# Mutating a minibinder against a bacterial tryptophan–tRNA ligase

The target, a bacterial tryptophan–tRNA ligase or a portion of it: MSKSDPNQKSFITLLDEPKQLEKKIKSAVTDSEGIVRYDKENKPGIANLLTIYSVLGNISIAELEQKYEGKGYGEFKGDLANVVIEALKPIQDRYYELIESDELDRILDEGAEKAKTAQQTKC

The starting binder, 91 residues long: HGGEEEEEEEEELIRLRAEIQQDPPALAIFLPILMFLLDPSYERELEEAMRRFPDAAEKAVEYVVKMLERQPELRDNAEELRRIWEEVRSQ

Predicted complex (target, then binder):
């Protein structure tokens, strides 16, 4: 039913990947050095986590290295996971608003709306 | 020197981030960009999202590239993200 397609199309949802991102951060394989320092060649796992942290937290690599000086990867990953959750919260809130209206489905299906096939599959 | 310019750049980035947060398609691109930055094997998923929402992709890429370029260590990431977007938009 095309009207219920919003649930399935909207379920190809903007929000499935936040859970995957959080999971990848928590399970990220790092290194044995145990120091939060940006070194793309020798510490690519930490480097990628620092990159995400810097973009989402609007904080420089140097400031992050200083913030976690003398701290372990567990604290670093835990804090980063929280930063991710905070950054993605507006996405989740907006998604739930749209799923109760047809607005998100209309935005995503503008081509299908014009093509009439979405209307025909309704039946 | 640079203090006032940095403050104006910071305000511009805050405004751009707010624009992305108020635009569901731009928000939909933002997440694949983050997944790609964390794990480059997500490049295909990012490209597909960019093709689906090209105007939104331009917005999201601009924001993330500007954030990355502020850090010398991250300029290679910014260049790669820009290259991916340029390839997608040229098709």
């Amino acid at each position: 039913m095309s009207k219920s397609d919003p649930n399935q199309k909207s379920f190809i949802t903007l929000l499935d990947e936040p859970k995957q991102l959080e999971k990848k951060i928590k399970s990220a394989v790092t290194d044995s050095e145990g120091i939060v320092r940006y070194d793309k060649e020798n510490k690519p796992g930490i480097a990628n986590l620092l990159t995400i942290y810097s973009v989402l937290g609007n904080i420089s690599i140097a400031e992050l290295e200083q913030k976690y000086e003398g701290k372990g990867y567990g604290e670093f990953k835990g804090d980063l996971a929280n930063v991710v959750i905070e950054a993605l919260k507006p996405i989740q809130d907006r998604y739930y608003e749209l799923i109760e209206s047809d607005e998100l489905d209309r935005i995503l299906d503008e081509g299908a709306e014009k093509a009439k096939t979405a209307q025909q599959t309704k039946c | 020197h640079g203090g006032e310019e940095e403050e104006e750049e910071e305000e511009e980035l805050i405004r751009l981030r707010a624009e992305i947060q108020q635009d569901p398609p731009a928000l939909a691109i933002f997440l694949p960009i983050l997944m790609f930055l964390l794990d480059p094997s997500y490049e295909r998923e990012l490209e597909e999202a960019m093709r689906r929402f090209p105007d939104a992709a331009e917005k999201a890429v601009e924001y993330v590239v500007k954030m990355l370029e502020r850090q010398p260590e991250l300029r290679d990431n910014a260049e790669e993200l820009r290259r991916i977007w340029e390839e997608v938009r040229s098709q």

The site is mostly helical. It combines hydrophobic target residues, including Leu21, Ile52, Val55 and Ile91, with polar ones such as Lys24, Asn48 and Asn58. The binder meets it mainly through helix 2, helix 4 and the loops that follow them.

All structures and binding outcomes here are computed predictions, not measurements. Each mutant is made from the running best, initially the starting binder, and compared with it.

## Helix 4, its loop and helix 2

Binder Met67, in helix 4, lies against target Val55 and Asn58. With Met67 to Ile, would the binder be expected to hold on more firmly?

Result: No, about as firmly as before in the prediction, so Met67 stays. Ile67 touches only target Val55, while binder Arg52 and Gln71 gain hydrogen bonds to target Ser10 and Ser54, respectively. Gains and losses may cancel.

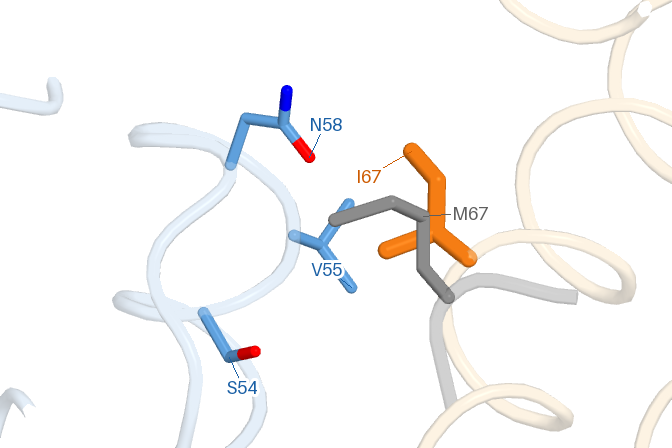
Met67 to Ile, with the old side chain gray, the new one orange, and target Ser54, Val55 and Asn58 blue. The close-ups each come from a single predicted structure, whose polar contacts are dashed; only those that persist from model to model count as bonds in the text.

Binder Leu74, in the loop after helix 4, sits among target Tyr38, Thr51 and Ile61. Is Leu74 to Lys likely to hurt the interaction?

Result: Yes, it is predicted to hurt badly. No reliable binding arrangement emerges, perhaps because a charge is costly to bury among these largely nonpolar neighbours.

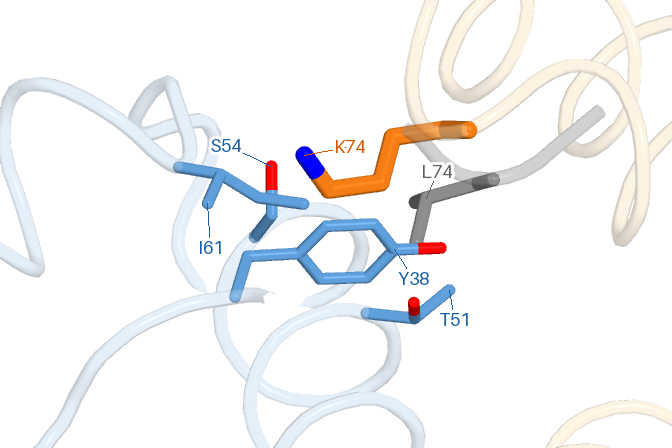
Leu74 to Lys, with target Tyr38, Thr51, Ser54 and Ile61.

Binder Met35, in helix 2, rests on target Gln20, Leu21 and Lys24. Would you keep the Met35 to Glu mutant or drop it?

Result: Drop it; predicted binding suffers. Glu35 finds no lasting partner, and binder Leu34 loses target Leu21. Binder Leu38 and Asp39 also stop packing against target Lys24. Despite that nearby positive charge, the position seems to need nonpolar bulk.

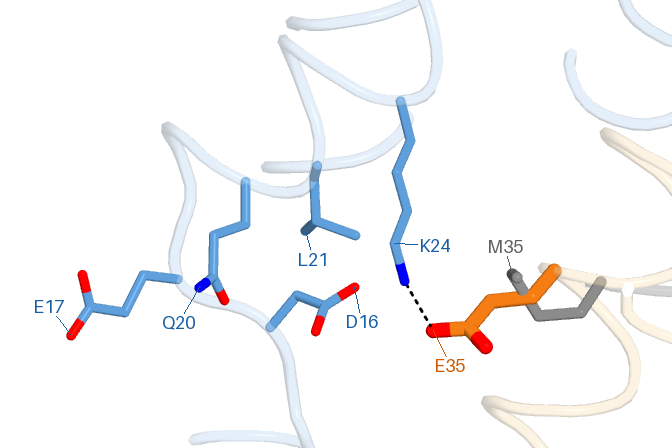
Met35 to Glu, with target Glu17, Gln20, Leu21 and Lys24.

Binder Leu68, in helix 4, touches target Val55. In the following loop, Gln71 contacts target Ser60 and Ile61, hydrogen bonding to the latter's backbone. Does Leu68 to His with Gln71 to Leu compromise recognition?

Result: Yes, predicted recognition is severely compromised, and the binder cannot be placed with confidence. One mutation makes a hydrophobic contact more polar and the other removes a hydrogen-bonding group. Either or both could be responsible.

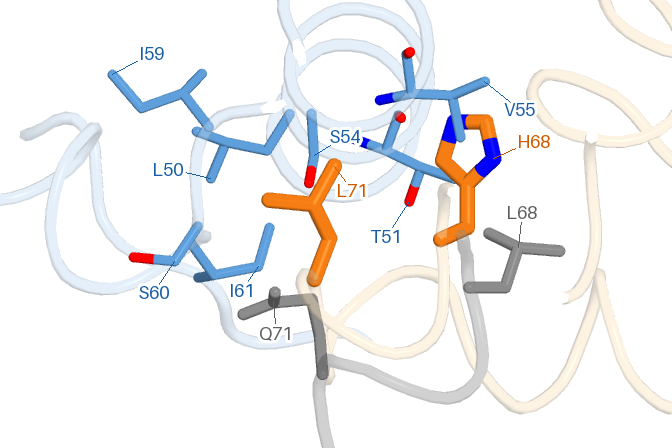
Leu68 to His and Gln71 to Leu, overlaid on the earlier pose, with target Val55, Ser60 and Ile61.

If you tried Leu74 to Met, at the binder's loop contact with target Tyr38, Thr51 and Ile61, what would you anticipate?

Result: A steep decline in predicted binding, with no dependable pose. Hydrophobicity alone appears insufficient here, and leucine's branched shape may matter.

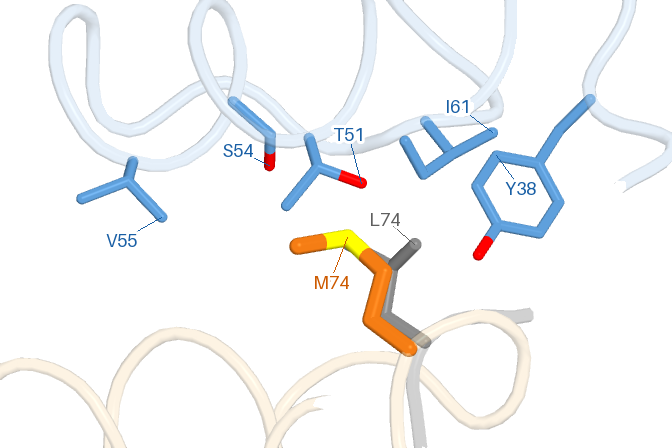
Leu74 to Met, with target Tyr38, Thr51, Val55 and Ile61.

## The end of helix 2 and the loops

Binder Leu38 ends helix 2, touching target Lys24, Asn48 and Ile52, and its backbone hydrogen bonds to that asparagine. Would Leu38 to Asn give a firmer hold?

Result: No, the predicted hold is far weaker. The binder's placement becomes uncertain, possibly because a polar amide is poorly accommodated beside target Ile52.

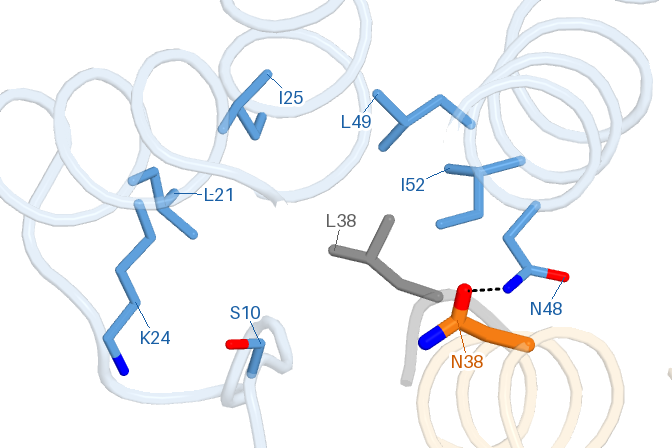
Leu38 to Asn, with target Leu21, Lys24, Asn48 and Ile52.

Is Leu38 to Arg, at the same contact with target Lys24, Asn48 and Ile52, likely to do harm?

Result: Yes, great harm is predicted, and no trustworthy pose is found. Arginine probably brings too much length and positive charge to a partly hydrophobic spot beside target Lys24.

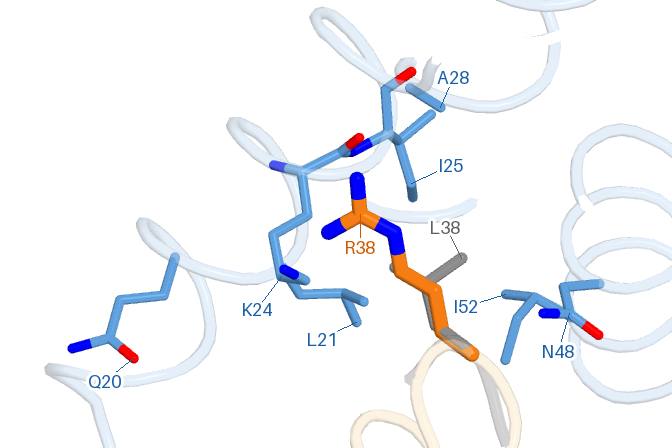
Leu38 to Arg, overlaid on the earlier pose, with target Lys24, Ile25, Asn48 and Ile52.

Leu74 to Tyr puts an aromatic ring where the binder meets target Tyr38, Thr51 and Ile61. Would you keep it or drop it?

Result: Drop it; predicted binding suffers greatly, and the complex has no convincing arrangement. With lysine, methionine and tyrosine all faring poorly, the position seems selective for leucine's size and shape.

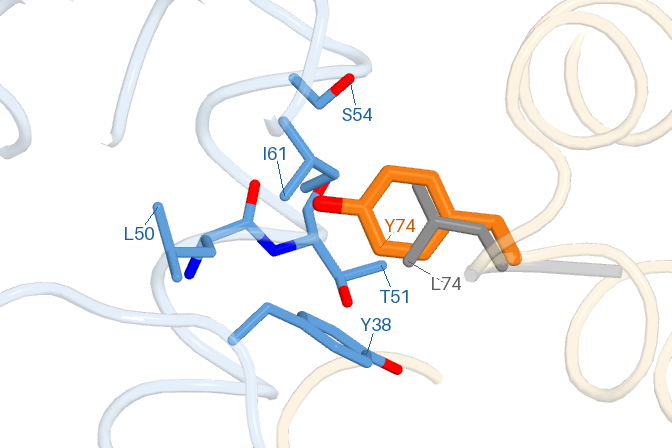
Leu74 to Tyr, overlaid on the earlier pose, with target Tyr38, Thr51 and Ile61.

Binder Arg17, in helix 1, grazes target Ala87. Binder Asp39, just after helix 2, lies against target Lys24 and forms a salt bridge with it. Does Arg17 to Leu with Asp39 to His compromise recognition?

Result: Yes, modelled recognition falls sharply. Neither new residue holds a contact, and binder Leu37 and Tyr42 lose target Ile52 and Lys24, respectively. The missing salt bridge is a plausible cause, though the paired mutations prevent a firm assignment.

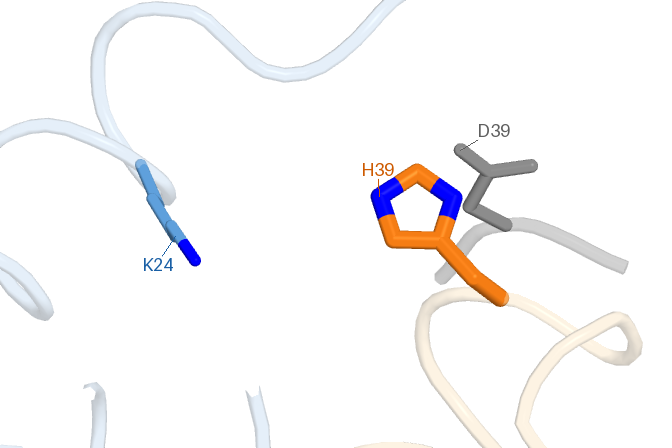
Asp39 to His, with target Lys24.

## The middle of helix 2 and the flanking helices

Met35 to Ala shortens the binder side chain that spans target Gln20, Leu21 and Lys24. What outcome would you anticipate?

Result: A decline in predicted binding. The binder shifts, bringing its Ala35 to target Leu14 and its Ala28 to target Tyr95, while its Leu34 loses target Leu21. As with glutamate, methionine's long nonpolar reach seems to be missed.

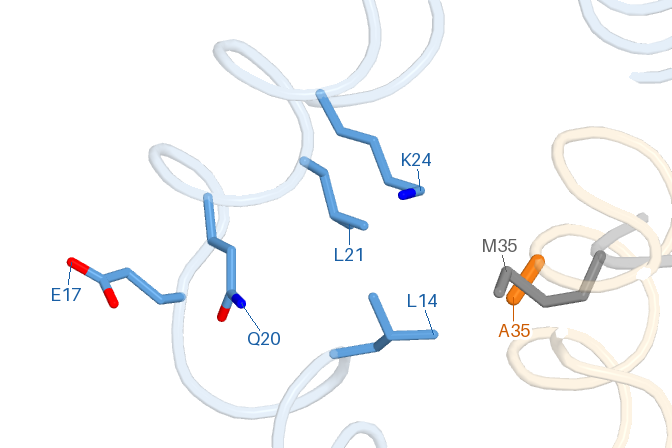
Met35 to Ala, with target Leu14, Gln20, Leu21 and Lys24.

Binder Leu31, in helix 2, contacts target Glu17, Pro18 and Leu88, while binder Met67 meets target Val55 and Asn58. Would Leu31 to His with Met67 to Gln make the binder hold more firmly?

Result: No, it is predicted to hold less firmly. His31 and Gln67 touch target Leu14 and Val55, respectively, and hydrogen bond to their backbones, but binder Leu34 loses target Leu21. The new bonds may not repay the cost of replacing hydrophobic side chains with polar ones.

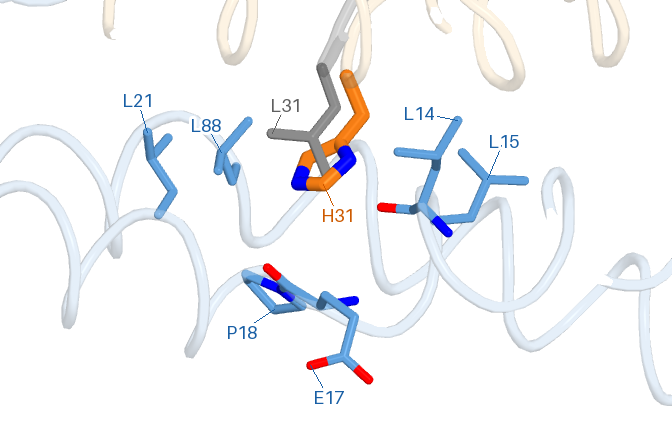
Leu31 to His, with target Leu14, Glu17, Pro18 and Leu88.

Binder Arg17 only brushes target Ala87, and binder Pro32, within helix 2, has no consistent target contact. Is Arg17 to Val with Pro32 to Ala likely to hurt the interaction?

Result: No, it is predicted to help, and this mutant becomes the running best. Val17 has no regular partner, and Ala32 just reaches target Leu14. Binder Leu38 gains target Leu21, while binder Asp39 loses its packing against target Lys24. Alanine may steady the helix by restoring the backbone hydrogen bond that proline cannot donate, but neither mutation is tested alone.

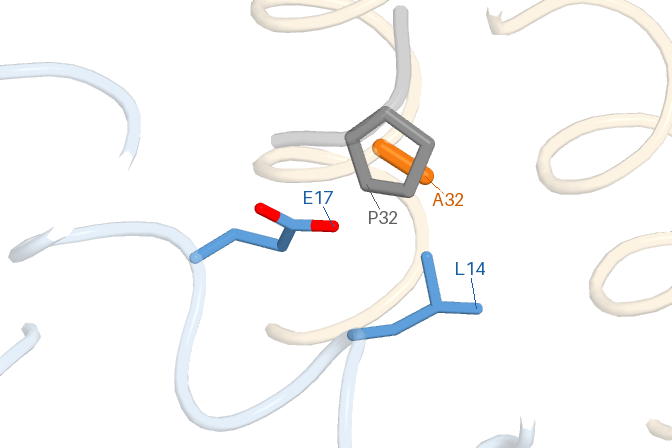
Pro32 to Ala, with target Leu14 and Glu17.

Binder Val17, in helix 1, makes no sustained contact with the target. If you tried Val17 to Met, what would you expect?

Result: An improvement in predicted binding, and Met17 is carried forward. It too lacks a steady contact. Binder Pro24 gains target Phe11, while binder Pro25, Leu27 and Leu37 lose some packing. These contacts do not explain the gain, though methionine generally suits a helix better than valine.

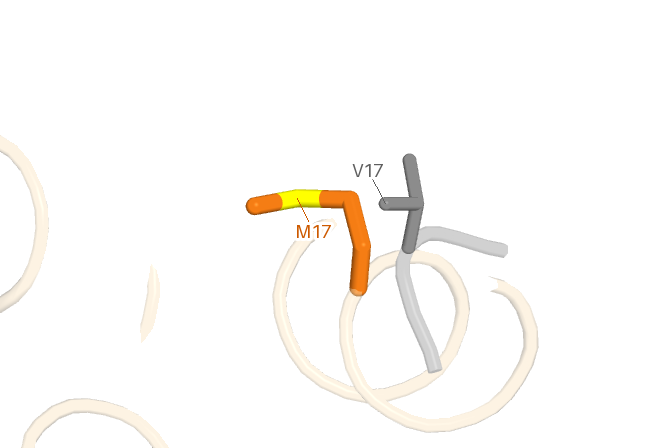
Val17 to Met, with no target residue near enough to draw.

## Both ends of helix 2 and the surrounding contacts

Binder Leu38 now nestles against target Leu21, Lys24 and Ile52, with its backbone bonded to target Asn48. Would you keep Leu38 to Gly or drop it?

Result: Drop it; computed binding suffers heavily. Gly38 only skims target Asn48 and Ile52, and binder Leu34 also loses that isoleucine. Contacts gained elsewhere apparently cannot replace the leucine's packing in this design.

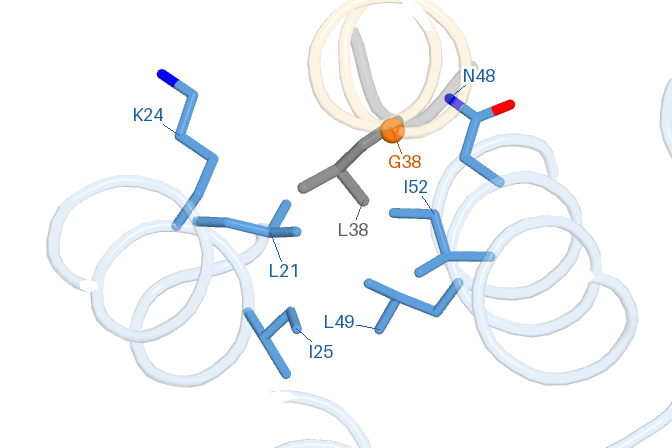
Leu38 to Gly, with target Leu21, Lys24, Asn48 and Ile52.

Binder Leu27, early in helix 2, leans on target Ile91. Does Leu27 to Gly compromise recognition?

Result: No, predicted recognition improves, giving a new running best. Gly27 makes only glancing contact with target Leu15 and Ile91. Binder Gln21 gains target Pro90, and the backbone of binder Gln22 hydrogen bonds to target Arg94. Binder Pro24 gains target Leu104, although it and Pro25 lose target Phe11. Removing bulk may let the end of helix 1 settle closer to the target.

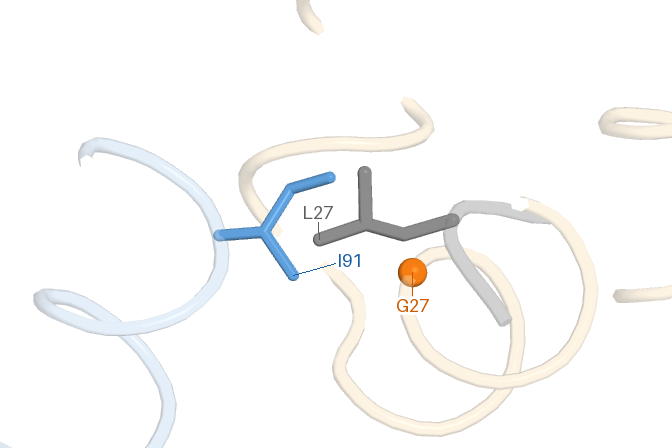
Leu27 to Gly, with target Ile91.

In the binder's loops, Phe53 touches target Phe11 and Leu108, while Gln71 touches target Ser60 and bonds to the backbone of target Ile61. Would Phe53 to Met with Gln71 to Met tighten the hold?

Result: No, the predicted hold is about the same, and neither mutation is retained. Met53 keeps target Phe11 and Met71 keeps target Ser60. New packing by binder Asp39 and Arg52 may offset the losses. The Gln71 hydrogen bond appears dispensable in this setting.

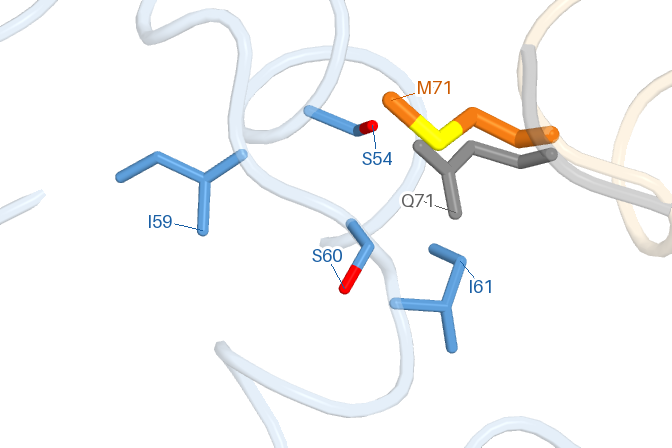
Gln71 to Met, with target Ser54, Ile59, Ser60 and Ile61.

Binder Leu16, in helix 1, has no stable target contact. Binder Leu38 now touches target Lys24, Ile25 and Ile52 and bonds through its backbone to target Asn48. Is Leu16 to Gln with Leu38 to Gly likely to hurt?

Result: No, the predicted interaction stays about the same, and the running best is unchanged. Gly38 keeps the backbone bond without the packing, and binder Tyr42 loses target Lys24. Why glycine is tolerated this time is unclear: the inherited Gly27, the accompanying Gln16 or both may reduce the reliance on Leu38.

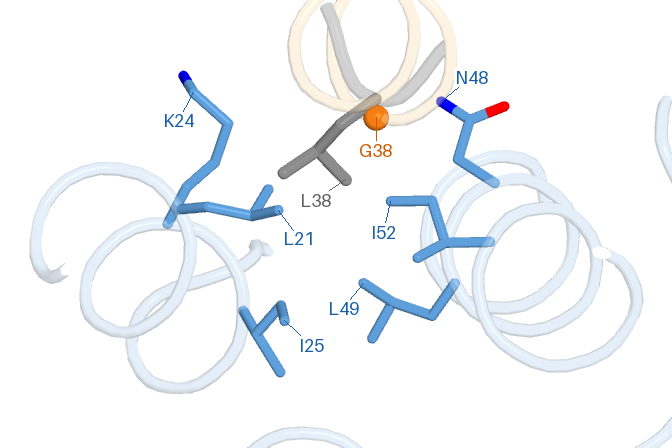
Leu38 to Gly, with target Lys24, Ile25, Asn48 and Ile52.

## The whole interface

The overall best is the Leu27 to Gly mutant, which also carries Pro32 to Ala and, by way of valine, Arg17 to Met. It is predicted to bind far better than the start, with a confidently modelled interface.

Its sequence: HGGEEEEEEEEELIRLMAEIQQDPPAGAIFLAILMFLLDPSYERELEEAMRRFPDAAEKAVEYVVKMLERQPELRDNAEELRRIWEEVRSQ

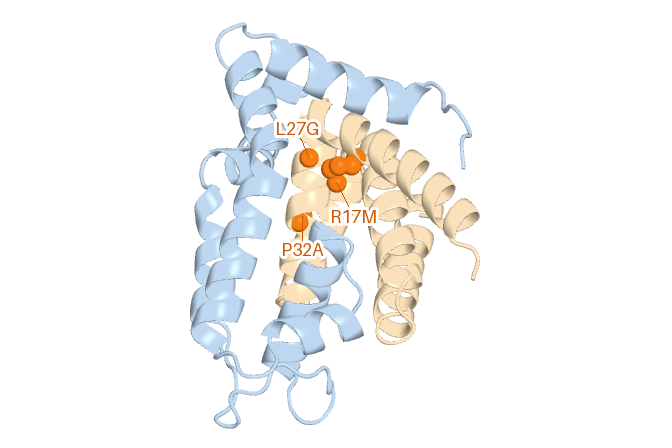
The final complex, with the target pale blue, the binder pale orange and the side chains that differ from the start as orange spheres.

The predictions favor a hydrophobic face on binder helix 2, with Phe30, Leu31, Leu34, Met35 and Leu38 covering the surface around target Leu21, Ile52 and Leu56. Binder position 35 does best with methionine's nonpolar length, and position 74 with leucine. Leucine is also the safest choice at 38, although the need for it depends on the rest of the sequence. Paired mutations give more tentative support for keeping binder Leu31, Leu68 and the Asp39 salt bridge to target Lys24, and suggest some latitude at binder positions 53 and 71. Position 67 accepts isoleucine.

The predicted gains come from positions that end up with little direct contact: methionine at 17, glycine at 27 and possibly alanine in place of proline at 32. The predictions therefore favor adjusting the residues around the main contacts, while avoiding charged or polar replacements at binder positions 35, 38 and 74.